Side-chain choices for a minibinder against a PTS EIIA domain

A binder for this site must cover exposed leucine and isoleucine side chains while accommodating the charged residues and loop backbone around them. The target is a PTS EIIA type-4 domain-containing protein from a Gemmatimonadota bacterium.

Target sequence: MSDRGGVAPPTAGDRVASTVDAADQGRELPAPARGVVLAHGGLAEALVAAVRQIAGATHDALVAVSHDGEGREELCARAMSELRGPRSLLFTDLPSGGCHLAALIVTRQRPDVPVITGVNLPMLLDFVFNRRLEFDELVPRLAVKGQVAIAGNRPRPQLR

Starting binder: GEGGASMGFSREVLLELIGIVERFIREHERLLAANAGSRHAARHYRKELTGIRKDLRAFQALAA

Backbone model:
Amino acid sequence: MSDRGGVAPPTAGDRVASTVDAADQGRELPAPARGVVLAHGGLAEALVAAVRQIAGATHDALVAVSHDGEGREELCARAMSELRGPRSLLFTDLPSGGCHLAALIVTRQRPDVPVITGVNLPMLLDFVFNRRLEFDELVPRLAVKGQVAIAGNRPRPQLR
Amino acid sequence: GEGGASMGFSREVLLELIGIVERFIREHERLLAANAGSRHAARHYRKELTGIRKDLRAFQALAA
């Protein structure tokens, strides 16, 4: 009857909450952030779908907003409509692109919403596992996770 | 009713938006200049500039 699932050691933290004082109130985890992926074509949907395939159920964590030729005002309105709940974060594809410009316009009305550009799959995977972190920690973490995942090798010389 | 969402910006926010849009224009002007030898790239950046300059005029009109 015993299943060997997850023999990982239990964390010792289950008793720690009773020993903290009022100064530890700032260590309560924030509400989980909702990520809005704003990207050209079908890229936003493809990224969200890939995260879901790899990491499992992420419907509350990520939503895709596709830029498909509409004007700036309509794109801003669609992005704005997805900034729901107590905490939201925008991801965009190109730093000089129309999605990123729309995100920057939107955040002038929602200065509580950070923007990360250059989104990739490793960044979004890290986001869904860490979306309770404070934004001052989360945003630089996600930028690093996206950056360190980018690597390349030169072609190998032929051996003759 | 229909919301004029662009009419919800304060003057201070409109001035900030003008600055952001001006930065995007400068970046695209640099990209256009750097790609002047490619007709396809030049057409792309000119089209982007047309749209961004329209955004600038709209925010300037609202801030006036």

The binder has two helices and 64 residues, so every higher residue number below belongs to the target. All structures and binding changes are computed, and none has been checked by experiment. Each mutant is built on and compared with the reference, the best design so far.

Q: What does F24->L do in the binder's first helix?

A: Computed binding goes down sharply. F24 lies against target S96, H100, L101 and L104, whereas the mutant cannot be placed reliably. Leucine is also hydrophobic, but probably lacks the breadth to span this patch.

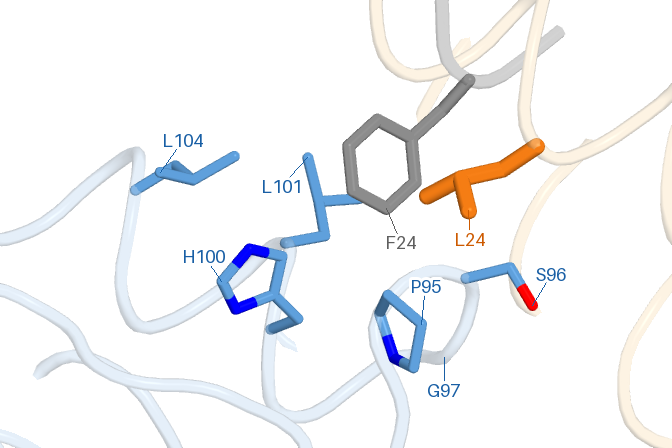
F24->L near target S96, H100, L101 and L104, with the old side chain gray, the new one orange and the target blue. Only one of the repeated predictions is pictured each time, with dashes for its possible hydrogen bonds; the description keeps to bonds found in a majority of the models.

Q: How does I52->Q/D55->Y fare in the second helix?

A: It is predicted to diminish binding. I52 touched target L101, and D55 formed a salt bridge with R72. The mutant's pose is uncertain, and either the added polarity or the lost charge could be responsible.

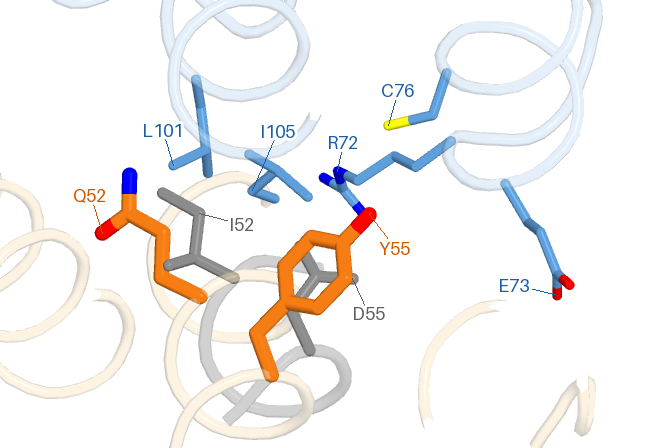
I52->Q/D55->Y beside target R72 and L101.

Q: What follows from G51->E?

A: Computed binding is essentially unchanged, and the reference stays. G51 only grazes target R72, and glutamate finds no lasting partner despite its complementary charge.

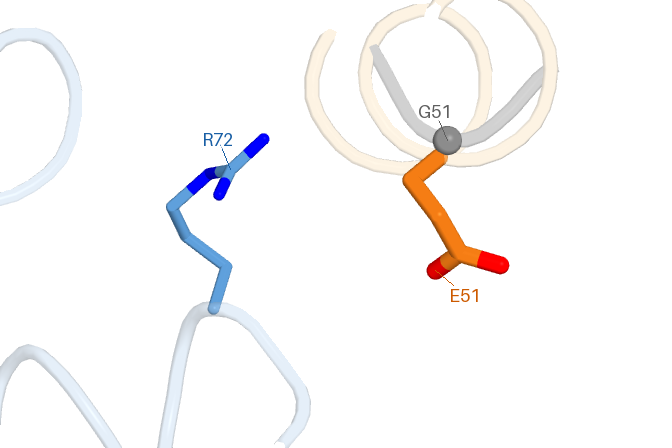
G51->E beside target R72.

Q: What happens with F24->N?

A: Affinity is expected to be greatly reduced. A small polar amide is presumably a poor substitute for the ring against target L101 and L104, and no dependable pose emerges.

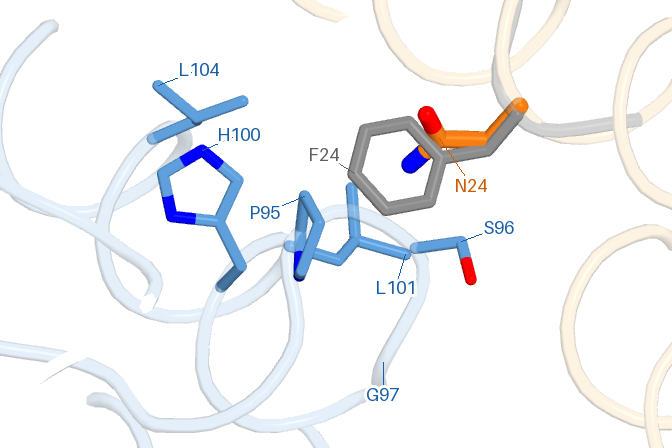
F24->N laid onto the earlier pose, near target H100, L101 and L104.

Q: How does V13->E affect the design?

A: Computed binding goes down. V13 just brushes target R108, so an acid might seem a natural partner. The mutant's placement is too uncertain to explain the loss.

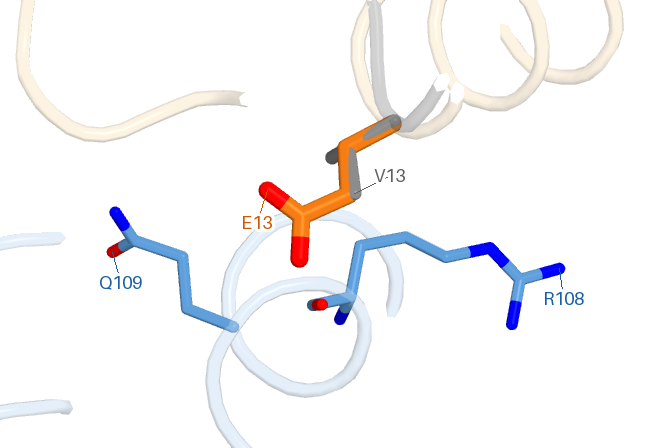
V13->E laid onto the earlier pose, near target R108 and Q109.

Q: And F9->N/V13->D?

A: This pair is expected to reduce affinity. It removes the ring resting on target Q109 and puts an acid near R108, leaving no trustworthy pose. This edge may prefer nonpolar side chains, though the effects cannot be separated.

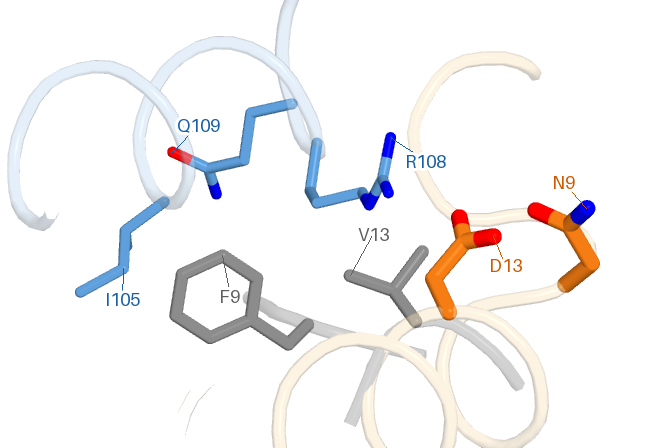
F9->N/V13->D laid onto the earlier pose, near target I105, R108 and Q109.

Q: What does I52->F do?

A: It is predicted to boost binding and becomes the reference. The ring keeps the contact with target L101 and reaches G97, where the absence of a side chain may let it lie close. Binder F9 also gains I105 and V21 gains L101, although F24 loses H100 and H28 loses its hydrogen bond to the S96 backbone.

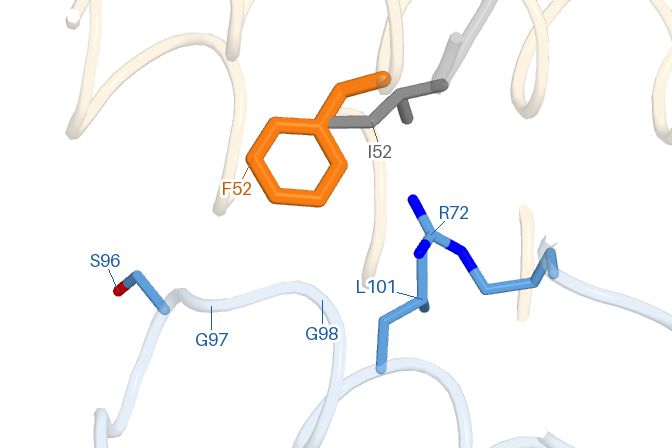
I52->F beside target G97 and L101.

Q: What is the effect of F59->G?

A: Computed binding falls steeply. F59, late in the second helix, covered target I105, and without it the binder has no reliable placement. Glycine removes that cover and may also loosen the helix.

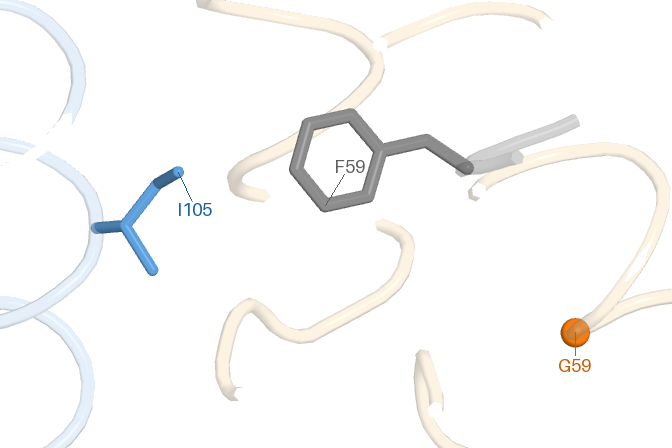
F59->G laid onto the earlier pose, near target I105.

Q: How does F9->S fare in the binder's N-terminal loop?

A: It diminishes predicted binding. In this reference F9 meets target I105, R108 and Q109. Serine, probably too small and polar, holds none of them, and binder L17 also loses R108.

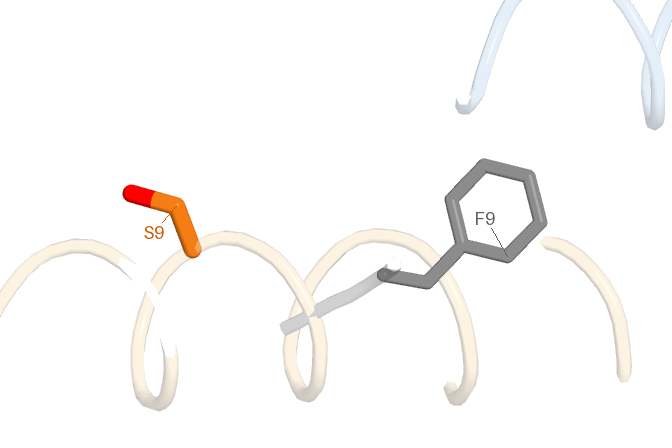
F9->S, with the old binder laid onto the new pose and no target residue near enough to draw.

Q: What about G4->F, earlier in that loop?

A: Computed binding goes up greatly, making this the reference. Glycine had no stable contact, but F4 lies against target R72, E73 and I105, and its backbone hydrogen-bonds to E73. Binder M7 gains I105 and F52 trades G97 for R72, while I20 loses L104. The ring plausibly anchors a loose segment.

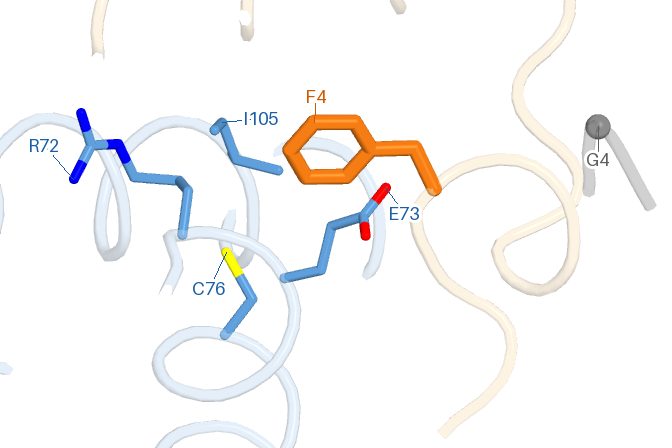
G4->F near target R72, E73 and I105, with the old binder laid onto the new pose.

Q: What results from V21->M/F24->V?

A: Expected affinity is much reduced. M21 keeps target L101 and adds I105, but V24 merely skims S96, abandoning H100, L101 and L104. The earlier mutations at 24 make the missing ring the likelier cause, although M21 is not tested alone.

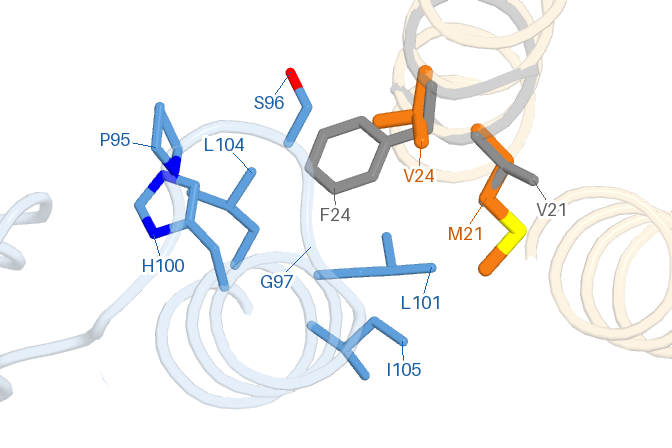
V21->M/F24->V near target S96, H100, L101, L104 and I105.

Q: How does L17->W fare in the first helix?

A: It is predicted to diminish binding severely. Tryptophan retains leucine's contacts with target I105 and R108 and adds L104, which binder F24 loses. The bulky indole may crowd out better packing.

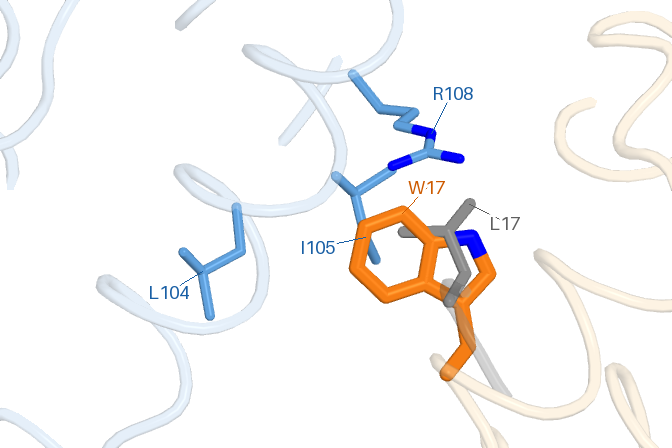
L17->W beside target L104, I105 and R108.

Q: What does F52->W/F59->W do?

A: Computed binding goes far down. W52 keeps target L101 but exchanges R72 for G97, while W59 touches L101 as well as I105. Binder F4 loses its E73 hydrogen bond and F24 loses L104, suggesting that one or both larger rings shift the binder.

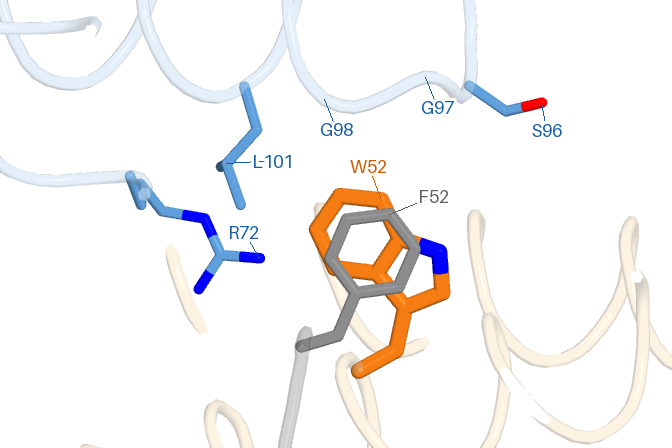
F52->W near target R72, G97 and L101.

Q: What comes of M7->L in the loop?

A: Predicted binding holds about level, so M7 stays. Leucine still touches target Q109 but gives up I105 and the backbone hydrogen bond to Q109, and binder F4 loses its bond to E73. These contacts appear dispensable or compensated.

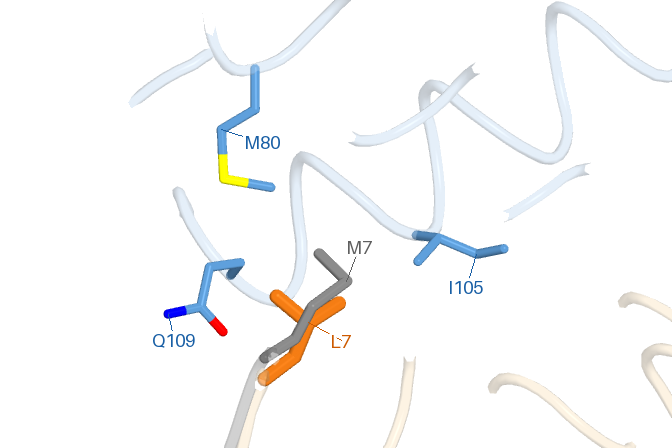
M7->L near target M80, I105 and Q109.

Q: And M7->N?

A: Asparagine is expected to reduce affinity. It keeps the backbone bond to target Q109 and adds another hydrogen bond there, but loses I105, while binder F9 loses R108. Since leucine loses I105 without penalty, nonpolar character may matter more than that particular contact.

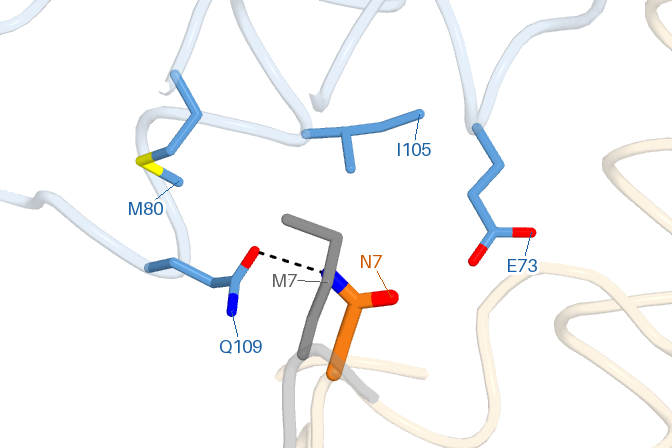
M7->N near target E73, M80, I105 and Q109.

Q: How does F9->L/E16->L compare with the reference?

A: Computed binding goes down. L9 retains target Q109 but not I105 or R108, and L16 replaces a salt bridge to R108 with simple packing. Binder L17 loses R108 too. Either mutation could weaken the hold on this arginine.

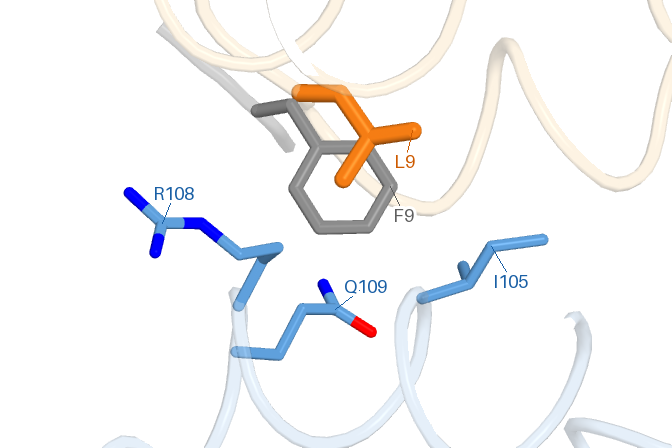
F9->L near target I105, R108 and Q109.

Q: What happens with F4->L/F24->M?

A: A large drop in affinity is predicted. L4 keeps only target R72, losing E73 and I105, and M24 no longer reaches L104. Both replacements seem to cover less than the rings did, but their shares of the loss are unknown.

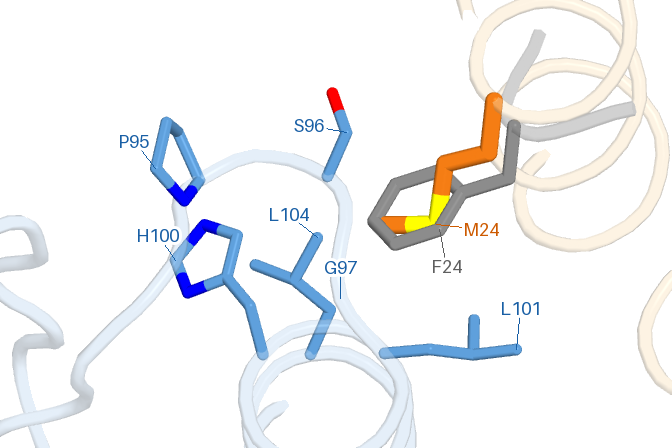
F24->M near target S96, H100, L101 and L104.

Q: What does G3->T/H28->N do?

A: It is expected to enhance affinity and becomes the reference. T3, like glycine, hardly meets target E73. Where H28 rested against S96, N28 hydrogen-bonds to its backbone. Binder E48 also bonds to the G98 backbone and F52 reaches G98, while M7 loses I105 and its Q109 hydrogen bond. A better fit along the target loop may explain the gain, though neither mutation is tested alone.

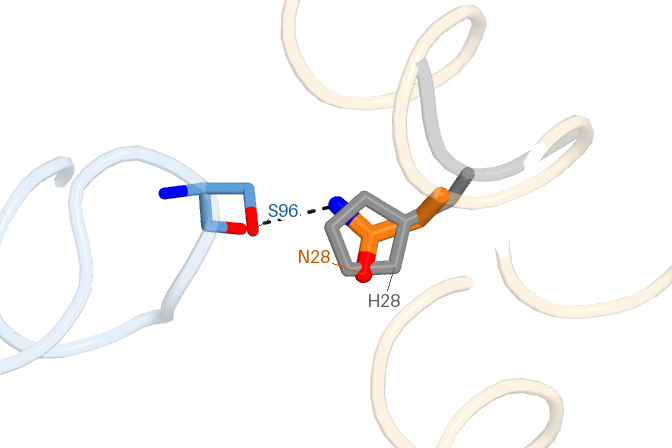
H28->N beside target S96.

The best design overall carries G3->T/G4->F/H28->N/I52->F. Its modeled interface is confident, and its computed binding is far above the starting binder's.

Final sequence: GETFASMGFSREVLLELIGIVERFIRENERLLAANAGSRHAARHYRKELTGFRKDLRAFQALAA

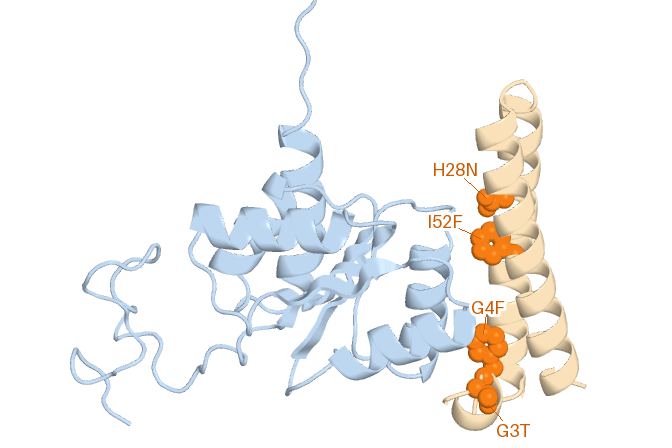
The final complex, with the target pale blue, the binder pale orange and side chains that differ from the start as orange spheres.

The predictions favor phenylalanines around the target's hydrophobic strip of L101, L104 and I105. Binder F4, F24 and F59 have the strongest support, followed by F9 and F52. Moderate nonpolar side chains suit the positions between them: leucine at 17, valine at 13, and methionine or leucine at 7. At the rim, the favored design pairs E16 with target R108 and D55 with R72, and offers N28 and E48 to the loop backbone, although none of these polar contacts is tested in isolation.

The predictions disfavor shrinking the phenylalanines, placing an acid at 13 or asparagine at 7, and using tryptophan at 17 or at 52 and 59 together. Added bulk appears useful where it covers open target surface and harmful where it displaces a neighbor that already fits.